Engineer: The target is a Mesorhizobium glycosyltransferase family 2 protein: MTEASVVICADTLDRWDDLNAAIASVRRQTCPAREIILVVDNDEALLERARREIEGVFVTPNTNVRGLCGGRTTGAGLASAPVVAFLDDDAIADERWLDELLMPYAHPRVLGVGGRLEPLRRKPRPWWFLC

The starting nanobody, numbered sequentially along its chain, is: QVQLVETGGGLVQPGGSLKLSCAASGSTSNIREMGWYRQAPGKQRELVATMHYNGSSYSEDSVKGRFTISRDNAKNTVYLQMNSLKPEDTAVYYCNAQAGGYRYKNYWGQGTQVTVSS

How does it sit?

Analyst: Its CDRs and some framework residues cover the target's Phe58–Pro61 strand and nearby helices. Binder Arg32 and Glu33 form salt bridges with target Glu35 and Arg51, while binder His52 and Tyr53 rest on target Leu78. Every structure and outcome here is computed, with no affinity measured.

Engineer: What about E33Y with R103I?

Analyst: Besides its salt bridge, Glu33 contacts target Phe58 and Thr60; Arg103 grazes target Glu55 and Gly56. The pair is predicted to weaken binding greatly. No reliable pose emerges, and losing Glu33's small acidic group may contribute.

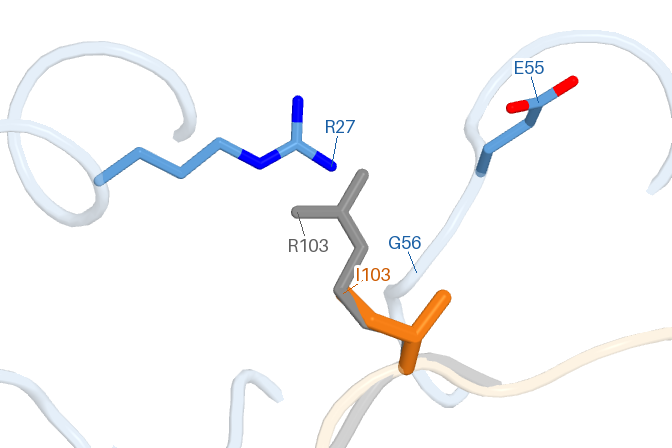
R103I overlaid on the earlier pose near target Arg27, Glu55 and Gly56, with old side chains gray, new ones orange and target residues blue. These views use one predicted model apiece and draw its polar contacts as dashes; the discussion ignores those that don't recur across predictions.

Engineer: And Y102F?

Analyst: Tyr102 brushes target Ala33, Arg34 and Gly56. Predicted binding is essentially unchanged, so the start remains the working design. Phenylalanine only skims Gly56, suggesting the hydroxyl adds little.

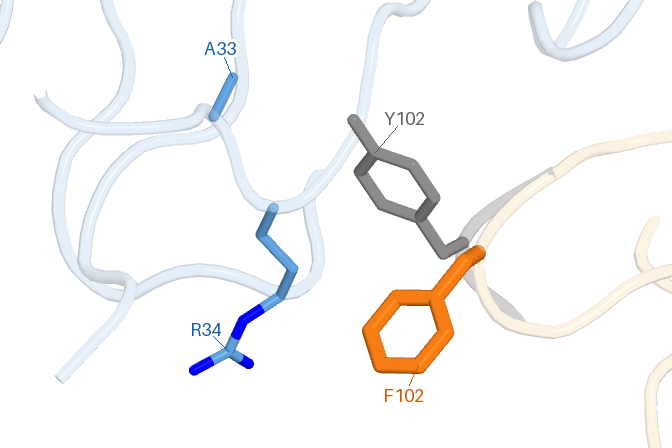
Y102F beside target Ala33 and Arg34.

Engineer: T50S with S57V, in CDR2?

Analyst: Thr50 rests against target Pro61, and Ser57 grazes target Thr63. This mutant is predicted to weaken binding. Its placement is uncertain, though serine lacks a methyl that may suit the proline ring.

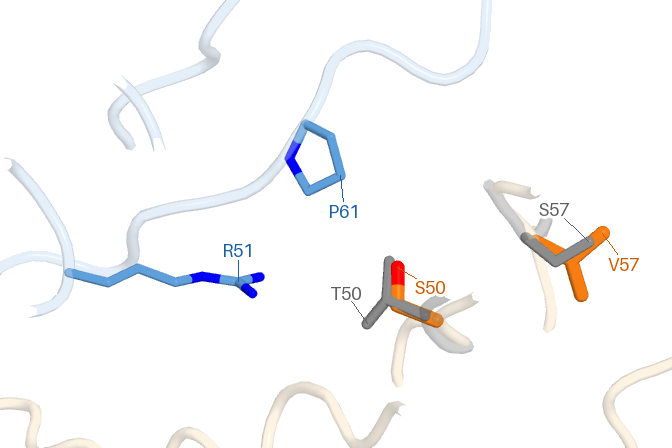
T50S and S57V with target Arg51 and Pro61.

Engineer: S56M and Y102L?

Analyst: Ser56 lightly touches target Thr63, and Tyr102 has only its glancing contacts. Together they are predicted to weaken binding. Without a dependable pose, such light contacts explain little.

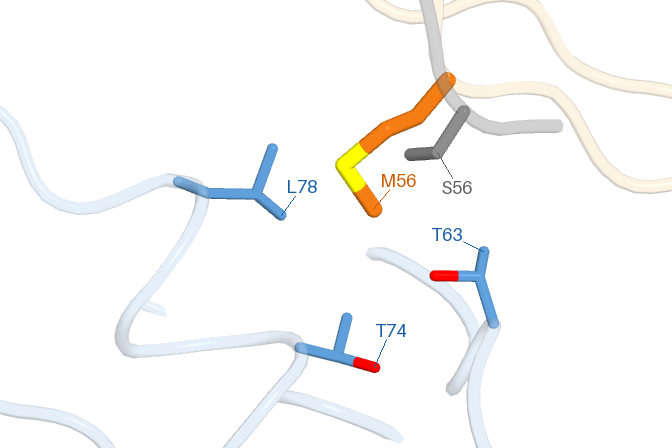
S56M near target Thr63, Thr74 and Leu78.

Engineer: R32F with R103S?

Analyst: Arg32 reaches target Glu35, Phe58 and the Leu78 backbone; Arg103 is peripheral. The prediction is much weaker binding. The pose is unresolved, and a rigid ring may replace a flexible, charged chain poorly.

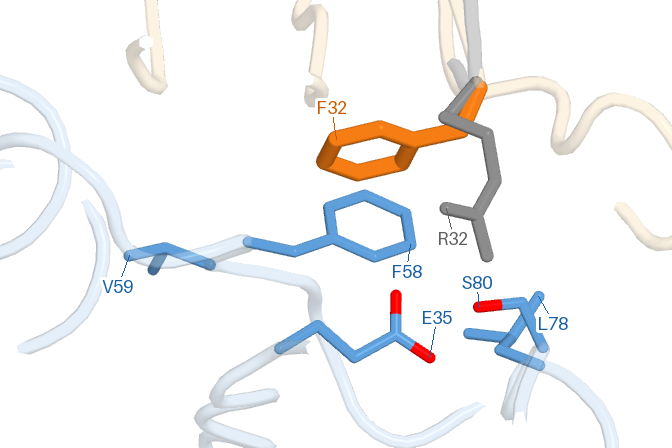
R32F overlaid on the earlier pose near target Glu35, Phe58 and Leu78.

Engineer: N106Q alone?

Analyst: Asn106, in CDR3, hydrogen-bonds to the backbone of target Arg51. The mutation is predicted to strengthen binding greatly and enters the working design. Glutamine keeps that bond, while binder Leu47 leaves target Leu47 and Pro61. The extra methylene may give the amide a more comfortable reach, but the contacts don't explain so large a gain.

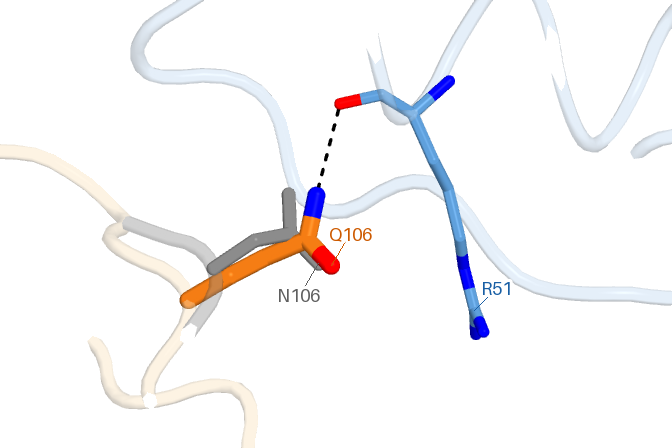
N106Q beside target Arg51.

Engineer: S56L with Q98W?

Analyst: Ser56 now hydrogen-bonds to target Thr63. Gln98 lies against target Phe58 and bonds to the Val59 backbone. These mutations are predicted to weaken binding sharply. No trustworthy pose results; both bulkier replacements could disrupt those hydrogen bonds.

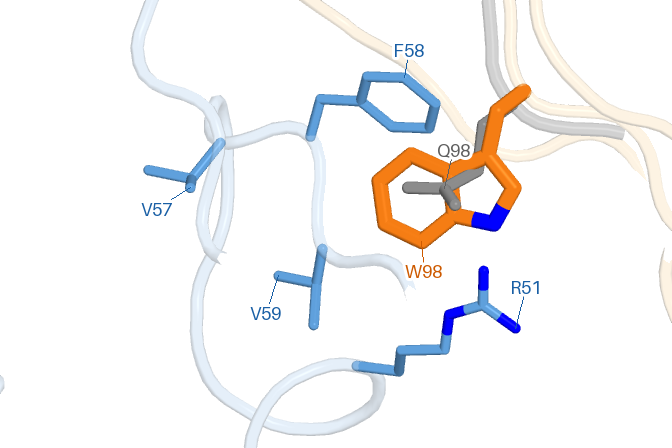
Q98W near target Arg51, Phe58 and Val59.

Engineer: S57R?

Analyst: Ser57 still just skims target Thr63. Predicted binding hardly moves, and the working design stays. Arginine also only skims Thr63, apparently finding no partner for its charge, and binder Leu47 loses a backbone bond to target Glu48.

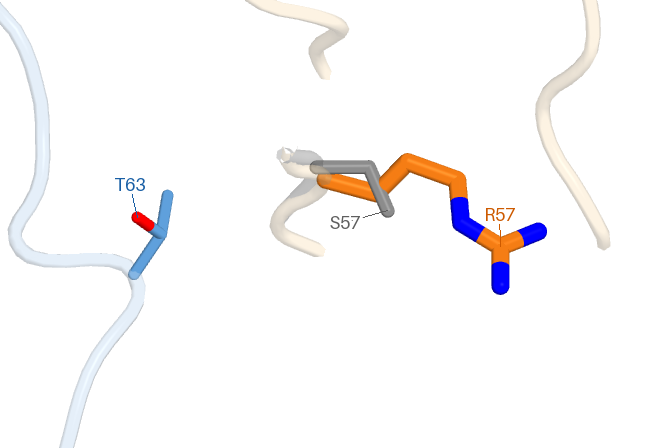
S57R beside target Thr63.

Engineer: R32Y and E33G together?

Analyst: These CDR1 residues hold the salt bridges to target Glu35 and Arg51, and both touch Phe58. Replacing them is predicted to weaken binding severely. The pose becomes unreliable, plausibly because both charges and some packing go at once.

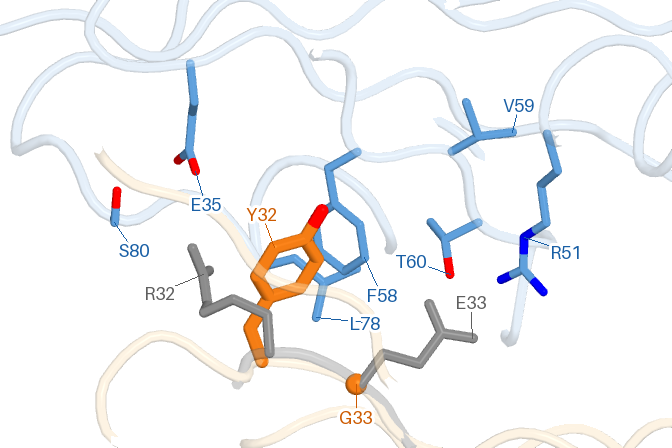
R32Y and E33G overlaid on the earlier pose near target Glu35, Arg51 and Phe58.

Engineer: R32V with H52F?

Analyst: Arg32 spans target Glu35, Phe58 and Leu78. His52 hydrogen-bonds to target Thr60 and sits against Thr63 and Leu78. Far weaker binding is predicted, with no settled pose. Valine lacks arginine's reach and phenylalanine lacks histidine's ring nitrogens; either could matter.

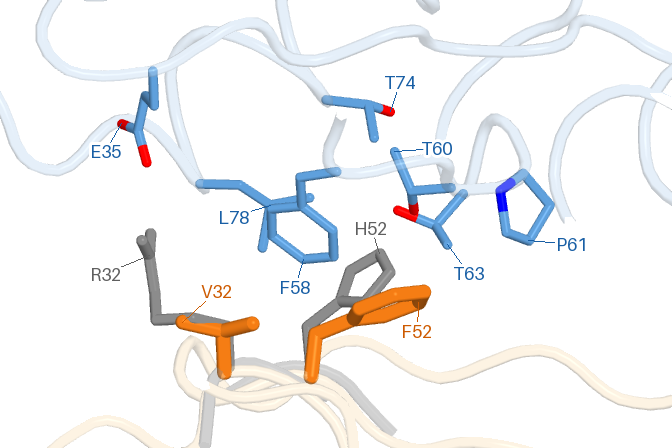
R32V and H52F among target Glu35, Phe58, Thr60 and Leu78.

Engineer: E33W with H52E?

Analyst: Both original residues hydrogen-bond to target Thr60, and Glu33 also pairs with Arg51. The mutant is predicted to weaken binding drastically. Its placement is doubtful, but tryptophan may crowd the strand, and glutamate may suit nonpolar Leu78 poorly.

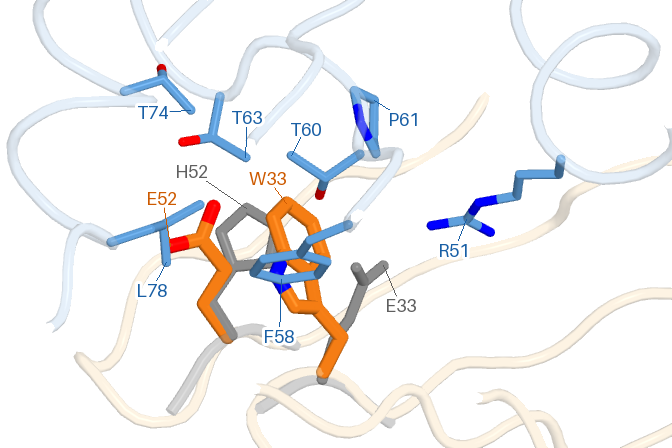
E33W and H52E overlaid on the earlier pose near target Arg51, Thr60 and Leu78.

Engineer: H52W and Y58S?

Analyst: His52 sits among target Thr60, Thr63 and Leu78, while Tyr58 covers target Pro61. A large loss of binding is predicted, and no credible pose. One ring may grow too big while the other's packing disappears.

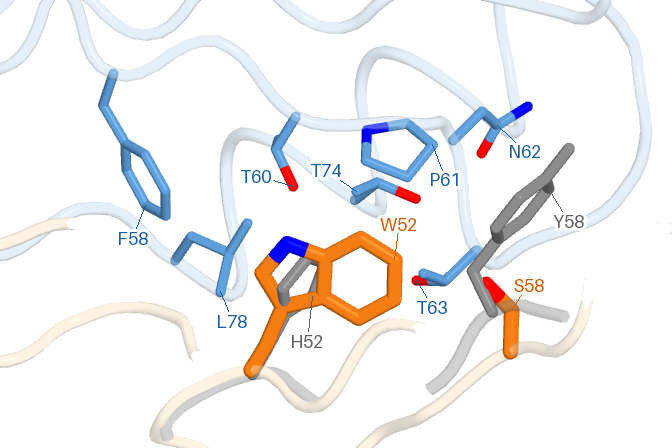
H52W and Y58S overlaid on the earlier pose near target Thr60, Pro61 and Leu78.

Engineer: R32K with R103Y?

Analyst: Arg32 retains its Glu35, Phe58 and Leu78 contacts; Arg103 now lies near the like charge of target Arg27. The pair is predicted to strengthen binding, and both join the working design.

Lys32 keeps Phe58 and bonds to target Ser80, giving up the salt bridge and the Leu78 bond. Tyr103 lies against target Glu55 and Gly56, hydrogen-bonding to Glu55. Binder Asn96 also gains a bond to target Arg51, and binder Tyr104 a backbone bond to Gly56. Trading repulsion for a better-seated CDR3 may help, though neither mutation is isolated.

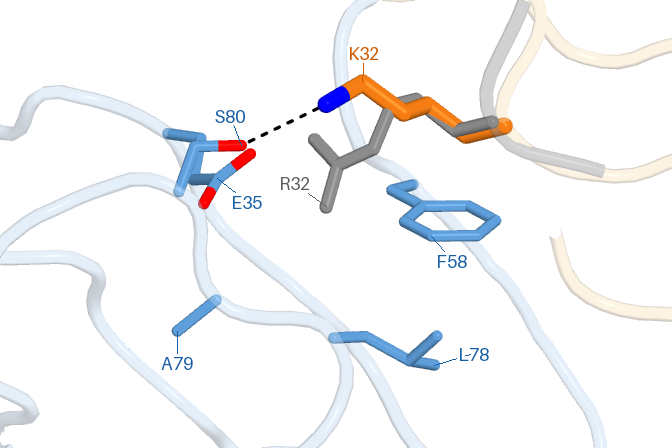
R32K near target Glu35, Phe58, Leu78 and Ser80.

Engineer: E33D with G101Y?

Analyst: Glu33 contacts target Arg51, Phe58 and Thr60, and Gly101's backbone bonds to target Arg34. Binding is predicted to stay about level, so neither is kept. The shorter Asp33 retains only Phe58. Tyr101 adds packing against Arg34, and Lys32 picks up Glu35 and the Leu78 backbone, so gains may offset losses.

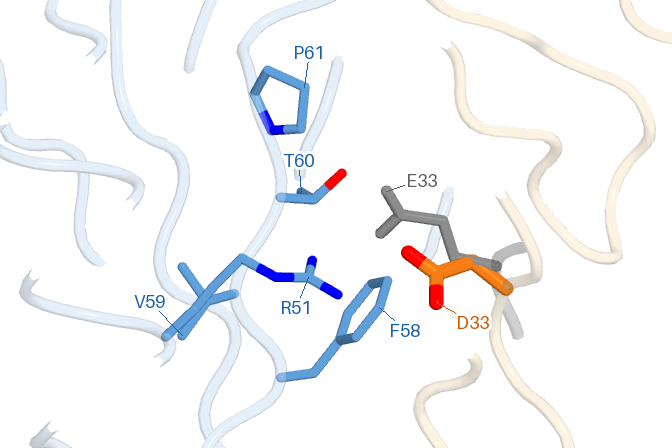
E33D near target Arg51, Phe58 and Thr60.

Engineer: S57T and N96H?

Analyst: Ser57 grazes target Thr63; Asn96 hydrogen-bonds to target Arg51. This mutant is predicted to strengthen binding and becomes the working design. Thr57 still only brushes Thr63, while His96 lies against Arg51. Binder Tyr37 trades its Arg51 packing for a bond to target Glu48. That rearrangement may help, but the two mutations share the credit.

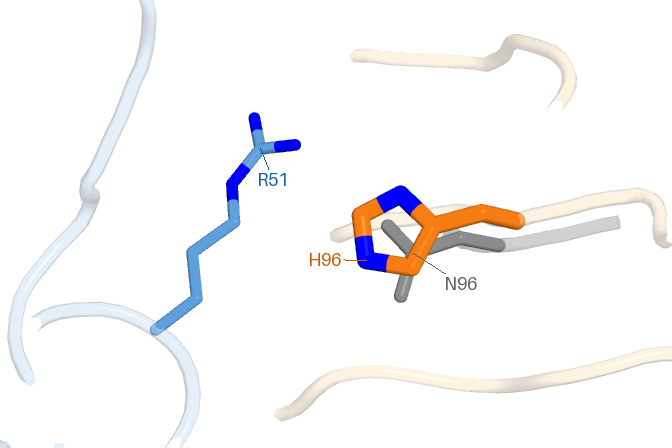
N96H beside target Arg51.

Engineer: Q98N with Y103F?

Analyst: Gln98 contacts target Phe58 and the Val59 backbone, and Tyr103 holds target Glu55 and Gly56. These changes are predicted to weaken binding greatly. Asn98 keeps its contacts, but Phe103 has no stable partner. The binder also loses Tyr104's bond to Gly56, His96's packing on Arg51 and Glu33's on Phe58. The missing hydroxyl may loosen CDR3, although shortening residue 98 could contribute.

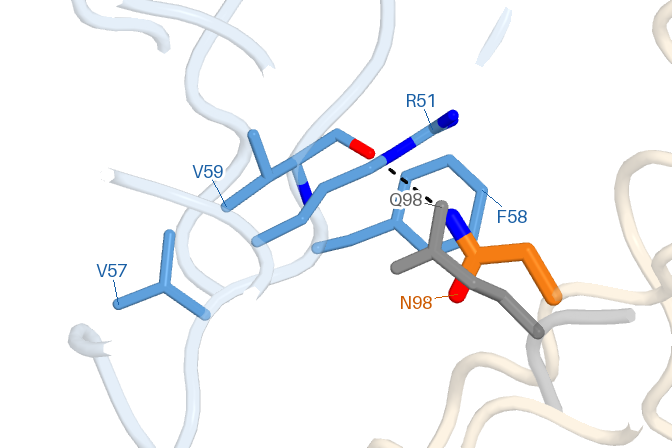
Q98N near target Arg51, Phe58 and Val59.

Engineer: S56T with Y58S?

Analyst: Ser56 bonds to target Thr63, and Tyr58 covers target Pro61. Predicted binding falls steeply. Thr56 touches Thr63 without the hydrogen bond, and Ser58 scarcely reaches Pro61. The framework contacts shift too, with binder Tyr37 leaving target Glu48. Losing both CDR2 holds probably unsettles this side.

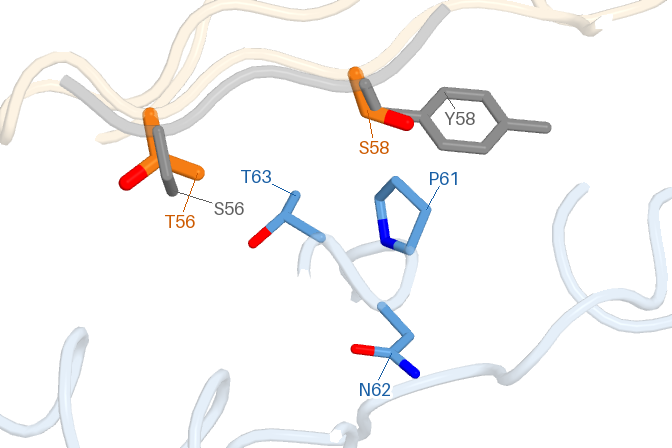
S56T and Y58S beside target Pro61, Asn62 and Thr63.

Engineer: K32Y with Y58L?

Analyst: Lys32 now just rests on target Phe58, and Tyr58 on target Pro61. The combination is predicted to weaken binding heavily, leaving no dependable pose. Position 32 may need flexibility, and leucine may cover proline less well than a flat ring.

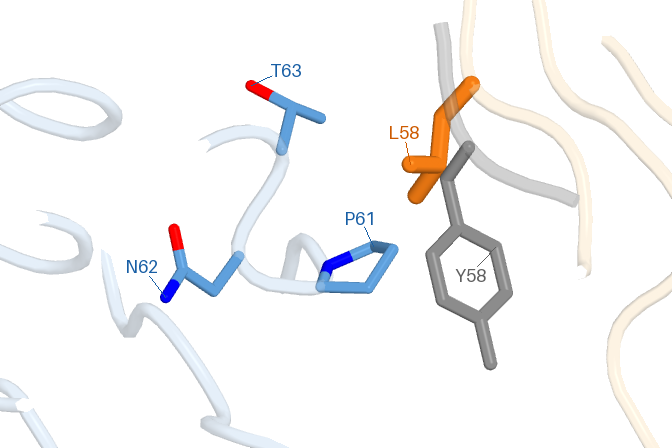
Y58L near target Pro61, Asn62 and Thr63.

Engineer: Which design comes out best overall?

Analyst: The one carrying R32K, S57T, N96H, R103Y and N106Q. It has a confidently modelled interface and is predicted to bind far more strongly than the start: QVQLVETGGGLVQPGGSLKLSCAASGSTSNIKEMGWYRQAPGKQRELVATMHYNGSTYSEDSVKGRFTISRDNAKNTVYLQMNSLKPEDTAVYYCHAQAGGYYYKQYWGQGTQVTVSS

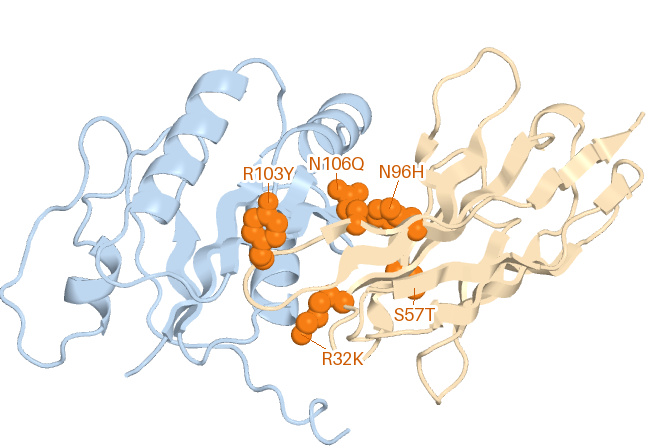
The final complex, with the target pale blue, the binder pale orange and the changed side chains as orange spheres.

Engineer: So what does this target want?

Analyst: The predictions favor a binder that covers the target's Phe58–Pro61 strand and surrounds Arg51. Along the strand, that means a flexible basic residue at binder position 32, an acid at 33, Gln98 and Tyr104, with Thr50 and Tyr58 against Pro61. Binder His52 and Tyr53 cover target Leu78, and Ser56 bonds to Thr63.

Around target Arg51, they favor binder Glu33, Tyr37, His96 and Gln106, the last being the only gain traced to a single mutation. Tyrosine at 103 offers target Glu55 a hydroxyl. Position 57 tolerates some variety, and 102 accepts phenylalanine.

They disfavor aromatics at 32 or 33, replacing His52 or Tyr58, enlarging Ser56, resizing Gln98 and removing Tyr103's hydroxyl. Those warnings all come from paired mutations, so each position's share remains uncertain.